# Tuning a minibinder against UPF0102 protein JGI1_02250

The target was the bacterial UPF0102 protein JGI1_02250.

Target sequence: MKKDKGKIGEDIAVKFLSRKGYKILKRNYRYGHGEIDIIAMDKDVLIFVEVRMKLSDKFGSPEDSITIKKREQLKKIANAFIQMNDVNFSECRFDVIGITFKDGKFTINHIENAFQ

Starting minibinder, 66 residues: QKEPPGKKPEVIASEDKNGNLTAEFKNLTKEQKEEVMEKFLKHLLKDIDFEQFKEAAEEALRELQQ

The two are predicted to dock like this:
């Protein structure tokens, strides 16, 4: 395979968000020991996006919520982005895009405001 | 395998009011479901709106049946 499956999910999510009119600002923004998959803008809303791509029930389940520890890590990375980049926004939020294929059903599911 | 089961493979694509996209492949064996997903992903990466999403799913099904 010429592309990593993680990158495939991210590419799908970028195209999906772009179709919705979001402006993609950054991909794979790294800070410390973590990263944010996609940083986007919808009008004046700054959006930090976690992409999850799951094959059938072989690995975890779609209900695997983002742990409290992971939420805190993502917030720290988001704050670093804001401090280090010249971006104007009125509010920000954290979204999840879930891409699943199970029992012949393929879904792209965008969960806005997935956590605070 | 000599013959597929009785019903013809098909795909139904839909978009909900929030823009979420679903493609459901019906009347496939477990093996065919895995294979069609690989074909679908190949086509899906071109350009995603509902018409292209639907066409990618339909093309994947056509390739499976070749």

The structures and binding effects described here, however plausible, were computed and not measured.

## Contacts along the target's helix

The first variant, K46N, was predicted to leave binding about unchanged. Lys46, in the binder's first helix, had only grazed target Lys15, whereas Asn46 made a backbone hydrogen bond to it. Binder Asp49 also gained a salt bridge to target Arg19, but binder Glu34 came close to the like-charged target Asp57, so gains and costs may have cancelled. The starting sequence remained the working design.

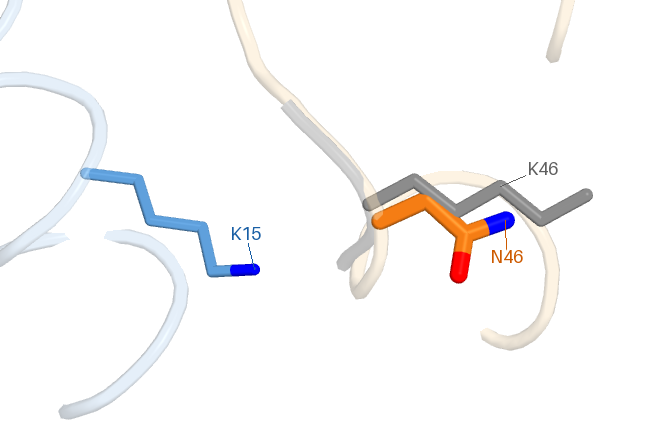
K46N beside target Lys15, with the old side chain in gray, the new one in orange and target residues in blue. Each close-up shows one of several predicted models, with close polar atoms joined by dashes; a bond that most other predictions lack is treated as absent in the text.

E15L/F53L came out about level by the score and was not kept. On the binder's first strand, Leu15 gave up the salt bridge that Glu15 had made with target Arg19. In its second helix, Leu53 still reached target Phe106 but no longer Ile108, and binder Lys33 and Leu41 lost packing too. New contacts from binder Ile48 to target Phe16 and from binder Asp49 to target Arg19 may have compensated.

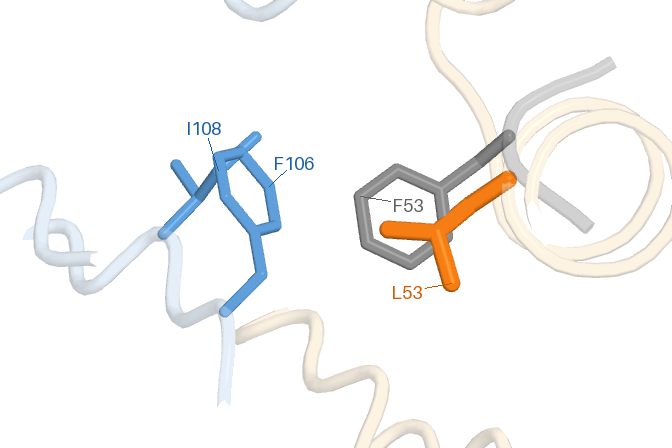
F53L with target Phe106 and Ile108.

## The paired strands and their surroundings

F40Y was predicted to weaken binding. Phe40, on the binder's first helix, had rested against target Phe106, and with tyrosine the binder could not be placed reliably on the target. Tyrosine adds only a hydroxyl, which suggested that this nonpolar spot lacked either the room or a hydrogen-bonding partner for it.

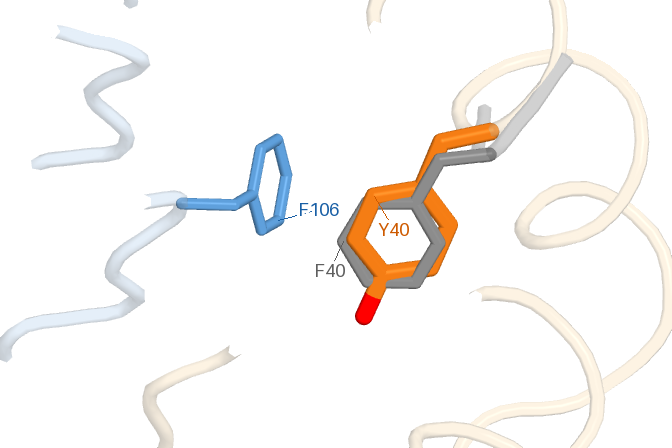
F40Y with target Phe106.

With N20L, predicted binding was weaker. Asn20, on the binder's second strand, had lain against target Asn109 and hydrogen-bonded both to that residue and to the backbone of target His110. Leucine preserved the packing, but its side chain cannot form hydrogen bonds. The amide was probably what made asparagine useful here, and a new salt bridge from binder Asp49 to target Arg19 did not make up for it.

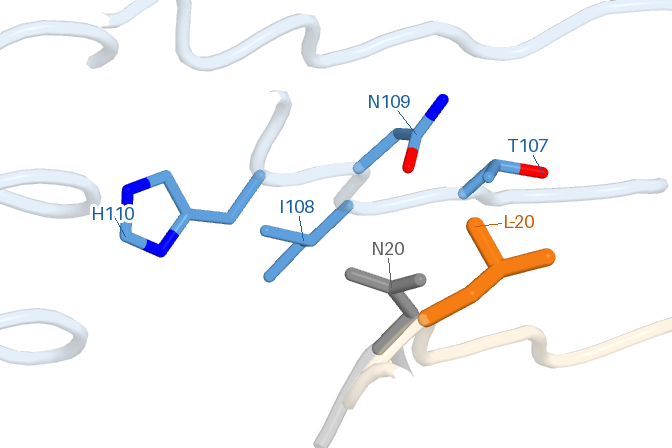
N20L with target Thr107, Ile108, Asn109 and His110.

F25D was computed to be strongly unfavorable. Binder Phe25 had paired its backbone with target Gly104 while packing against that residue and target Phe101. The variant gave no dependable model of the complex. Aspartate is a poor strand former and is costly to bury beside an aromatic ring, and either property could have contributed.

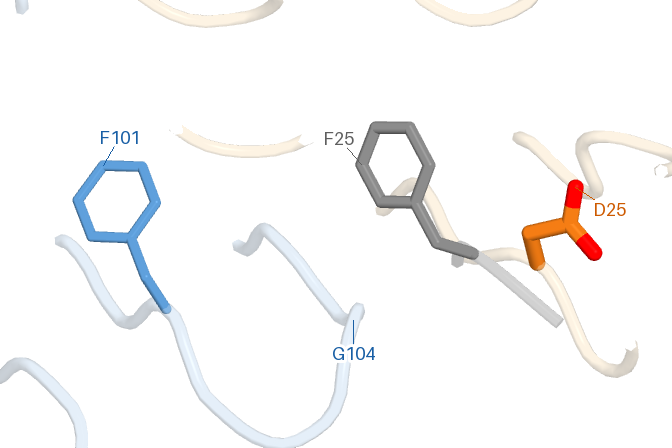
F25D with target Phe101 and Gly104.

P4K was predicted to be harmless but no help. Neither proline nor lysine at this binder loop position made lasting contact with the target, which fitted the flat result. Binder Leu41 picked up a contact with target Ile8 without evident benefit, and the mutation was left behind.

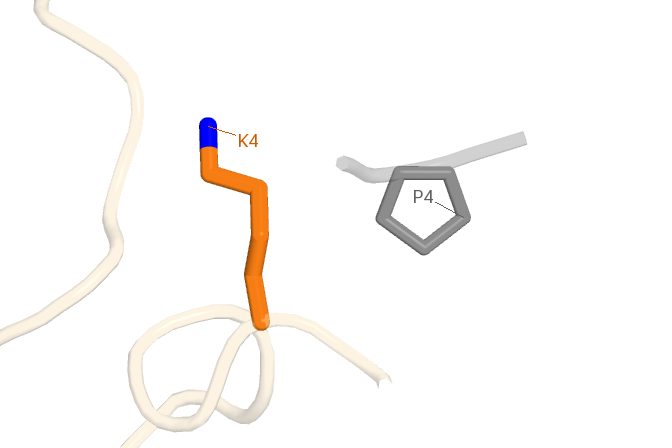
P4K, with the old binder laid onto the new pose and no target residue close enough to draw.

The pair A23L/M37Y was far inferior by the score. Binder Ala23 had made a backbone hydrogen bond with the backbone of target Phe106, and binder Met37 had nestled against target Leu55 and Phe101. No trustworthy bound arrangement emerged for the variant. Both replacements added bulk, so crowding was a plausible cause, though neither could be blamed individually.

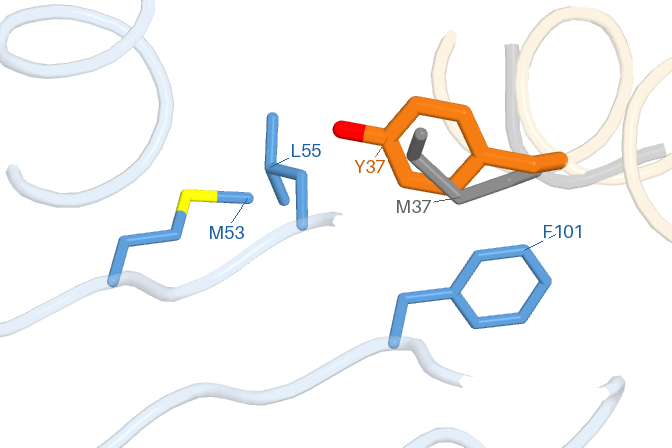
M37Y with target Met53, Leu55 and Phe101.

E24S/K33W was predicted to be harmful. Binder Glu24 had lain along target Lys105, while the shorter Ser24 only brushed target Gly104 and Lys105. In the binder's first helix, Trp33 met the same target residues as Lys33 had (Phe101, Asp103 and Gly104), so its large ring found no new packing partner. Binder Ile48 gained a backbone hydrogen bond to target Arg19. The cost could have come from the loosened strand contact, the bulky tryptophan or both.

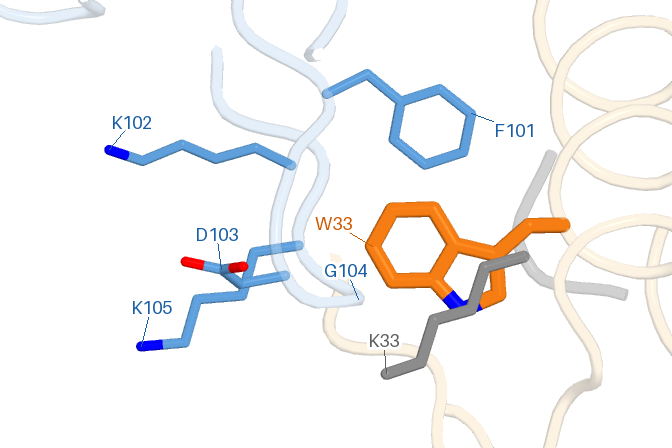
K33W with the target stretch from Phe101 to Lys105.

For E24I/F40N, predicted binding was weaker. Binder Ile24, like serine before it, made only glancing contact with target Gly104 and Lys105. Binder Asn40 still touched target Phe106, but offered a polar amide in place of an aromatic ring, and neighboring Leu41 lost its contact with target Met53. Either mutation could have been responsible, although the result fitted a preference for a purely nonpolar side chain at binder position 40.

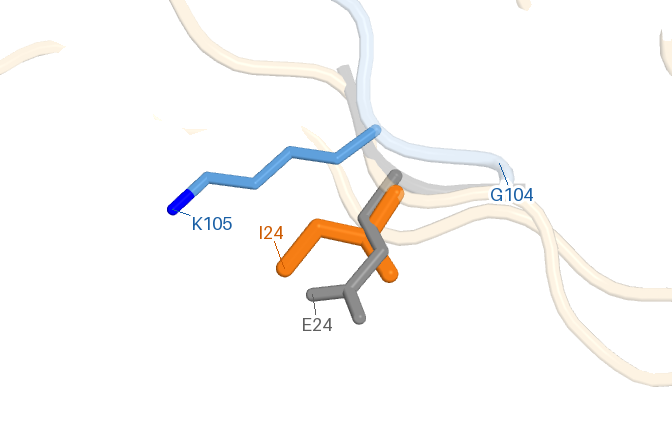
E24I with target Gly104 and Lys105.

G19S was predicted to weaken binding sharply. Gly19, in the binder's second strand, had scarcely touched target Phe16 and Arg19, yet the serine variant had no reliable binding pose. Such faint contacts did not explain so large an effect. Glycine may have allowed a backbone shape or a close approach that serine could not.

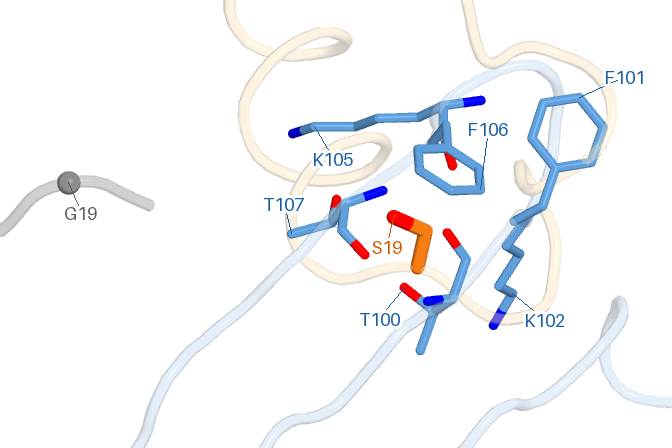
G19S, with the variant laid onto the earlier design's pose and target Thr100, Phe101, Lys102, Lys105, Phe106 and Thr107 drawn.

L21T was computed to be unfavorable. Binder Thr21 retained the backbone pairing with target Ile108 but lost the packing that leucine had made against target Phe16 and Ile108. Binder Ile48 also came away from target Ile12 and Lys15, and binder Phe53 from target Ile108. Leu21 seemed to support a hydrophobic cluster that a smaller, more polar residue could not hold together. The working design was still the starting sequence.

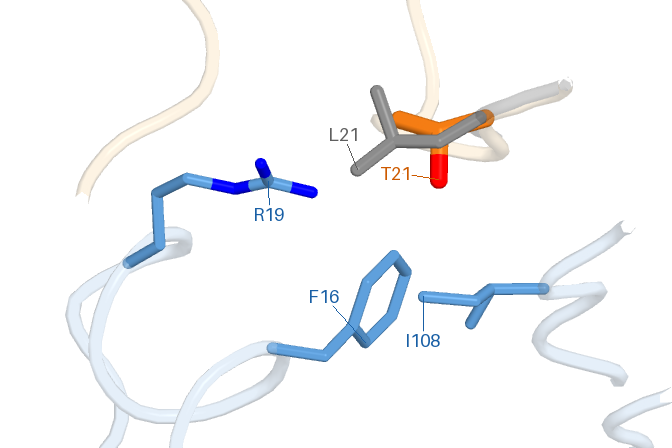
L21T with target Phe16, Arg19 and Ile108.

## Where the binder's first helix meets its loop

I48V was predicted to strengthen binding, and the variant became the working design. In the loop after the binder's first helix, Ile48 had packed against target Ile12 and Lys15, whereas Val48 settled against target Lys15 and Phe16. Valine is one carbon smaller but still branched and hydrophobic, and it may have fitted more comfortably beside the aromatic ring. Its contact with target Ile12 appeared marginal, since it did show up in later comparisons.

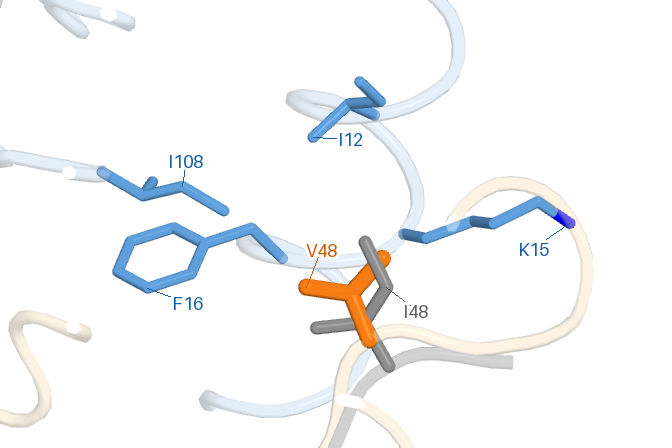
I48V with target Ile12, Lys15, Phe16 and Ile108.

On that background, L45E was superior by the score and was carried forward. Binder Leu45 had packed against target Ile8 and Ile12, and Glu45 gave up both contacts while keeping the backbone hydrogen bond to target Lys15. The contacts alone did not explain the gain. One possibility was that a negative charge suited the nearby target Lys3 and Lys15, although no salt bridge appeared at this stage.

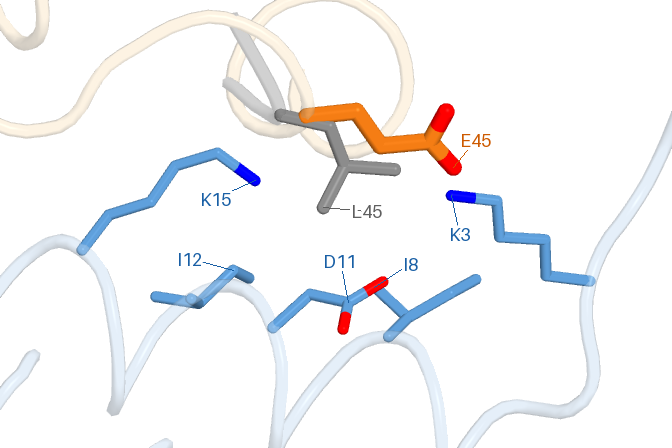
L45E with target Lys3, Ile8, Asp11, Ile12 and Lys15.

## Around the target's hairpin

T22Q/E24Q made no appreciable difference to predicted binding and was not adopted. Binder Gln22 lay against target Lys105 and Thr107, as threonine had. Binder Gln24 kept the contact with target Lys105 and added hydrogen bonds to the backbone of target Asp103 and Gly104, while binder Val48 lost touch with target Ile12. Surface hydrogen bonds compete with water, which might explain why the additions brought no net gain.

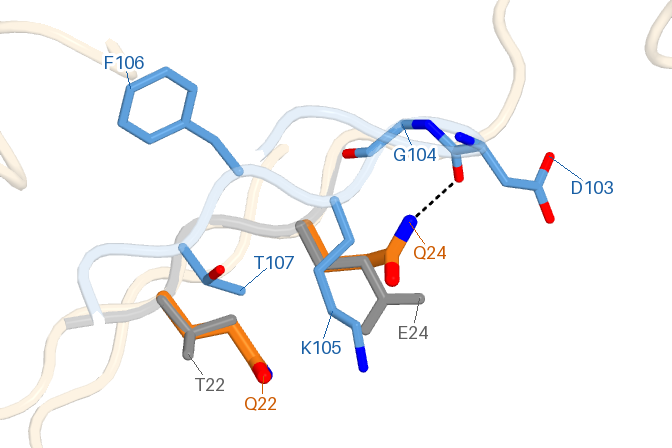
T22Q/E24Q with the target stretch from Asp103 to Thr107.

M37G/F40L was computed to be roughly neutral, leaving the working design as it was. Binder Gly37 lost methionine's packing against target Leu55 and Phe101, while binder Leu40 maintained the contact with target Phe106. Binder Val36 gained a contact with target Phe101 as binder Lys33 lost one, and binder Val48 slipped off target Ile12. Leucine appeared to be an adequate nonpolar substitute in this pairing, and Val36 may have partly covered for the missing methionine.

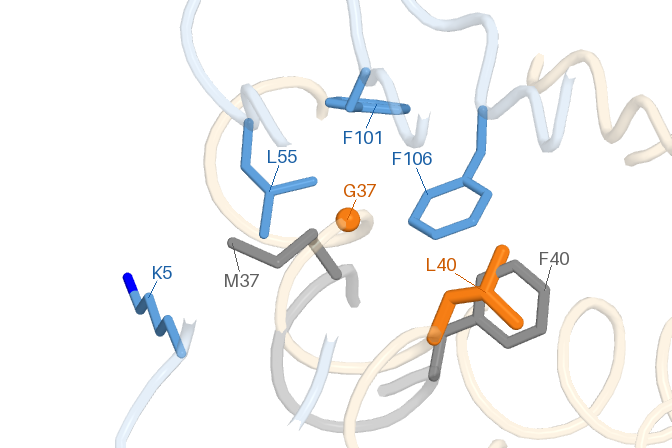
M37G/F40L with target Lys5, Leu55, Phe101 and Phe106.

With K33H/K46W, predicted binding stayed about the same, and neither mutation was kept. In the working design, binder Lys33 had formed a salt bridge with target Asp103. His33 lost that bridge but still packed against target Phe101, Asp103 and Gly104. Binder Trp46 merely skimmed target Lys15, as lysine had, so its large surface apparently went unused. The contact between binder Val48 and target Ile12 again dropped out.

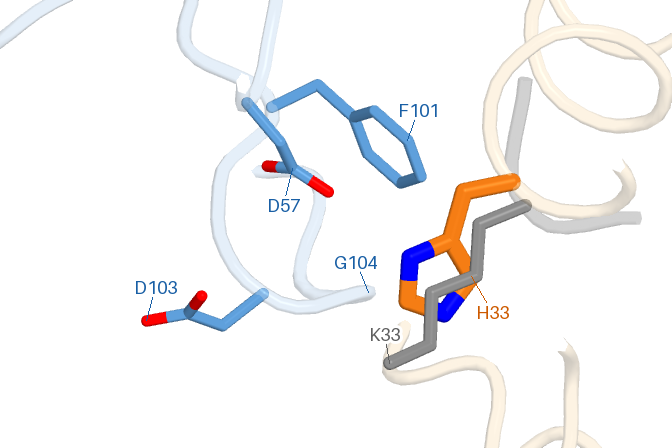
K33H with target Asp57, Phe101, Asp103 and Gly104.

K33Q/K39L was predicted to be helpful, and both mutations entered the working design. Binder Gln33 kept the packing against target Phe101, Asp103 and Gly104 without the salt bridge, and binder position 39 had no persistent target contact as either lysine or leucine. Elsewhere, salt bridges formed from binder Lys30 to target Asp57 and from binder Glu45 to target Lys3, while binder Val48 lost target Ile12. Removing two positive charges may have suited this lysine-rich target surface, or leucine may have steadied the binder's helix. Neither mutation was tested alone, so the credit could not be divided.

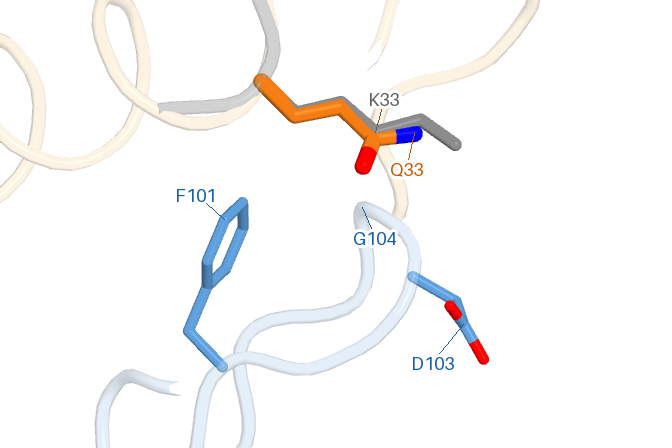
K33Q with target Phe101, Asp103 and Gly104.

## The binder loop beside target Phe16

V48L was about even with the working design by the score, so valine stayed. Binder Leu48 reached target Ile12 and Ile108 as well as Lys15 and Phe16, and made a backbone hydrogen bond to target Arg19. However, the salt bridges from binder Glu45 to target Lys3 and from binder Asp49 to target Arg19 disappeared, as did the backbone hydrogen bond from binder Lys46 to target Lys15. The broader packing seemed to come at the expense of nearby polar contacts.

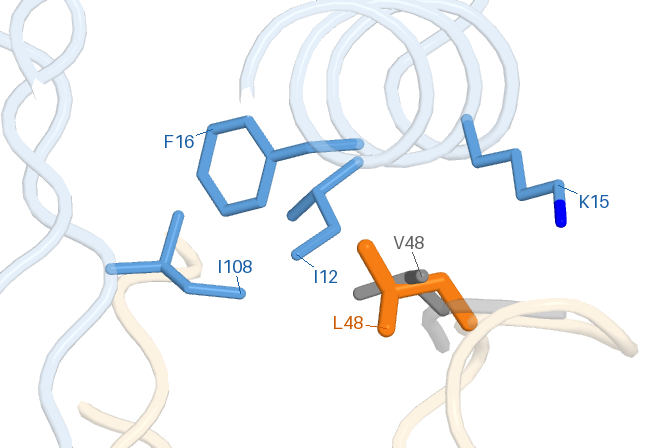
V48L with target Ile12, Lys15, Phe16 and Ile108.

## The whole interface

The best design carried K33Q/K39L/L45E/I48V. Its predicted binding was far stronger than that of the starting design, and its interface was modelled with confidence.

Final sequence: QKEPPGKKPEVIASEDKNGNLTAEFKNLTKEQQEEVMELFLKHLEKDVDFEQFKEAAEEALRELQQ

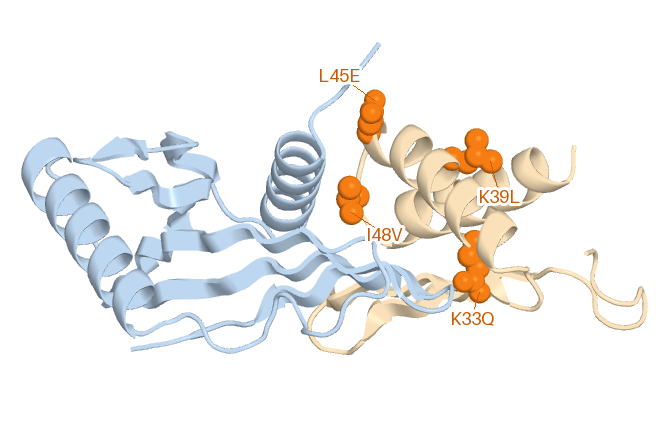
The final complex, with the target in pale blue, the binder in pale orange and the side chains changed by K33Q/K39L/L45E/I48V as orange spheres.

The predictions favored a binder that paired a strand with the target's own, joining the backbones of binder Leu21, Ala23 and Phe25 to target Ile108, Phe106 and Gly104. Along that binder strand, they favored glycine at 19, a hydrogen-bonding amide at 20 and sizable hydrophobic residues at 21 and 25. A long polar side chain at 24, either glutamate or glutamine, maintained contact with target Lys105.

Beside the strand, the favored designs covered target Phe106 with nonpolar residues at binder positions 40, 41, 44 and 53, and leucine was tolerated at 40 and 53 in paired mutations. Valine or leucine at binder position 48 suited target Lys15 and Phe16. Around the rim, the predictions favored a less positive binder, with glutamate at 45 and the combination of Gln33 and Leu39. Binder Glu38, Glu45 and Asp49 met target Lys5, Lys3 and Arg19, while binder Lys30 met target Asp57.

The binder changes that the predictions most disfavored were serine at 19, aspartate at 25 and the joint enlargement of 23 and 37. They also argued against leucine at 20, threonine at 21, tyrosine at 40, and the pairs E24S/K33W and E24I/F40N. Overall, they favored preserving the paired strand and its nonpolar core while matching the target's charges at the edges.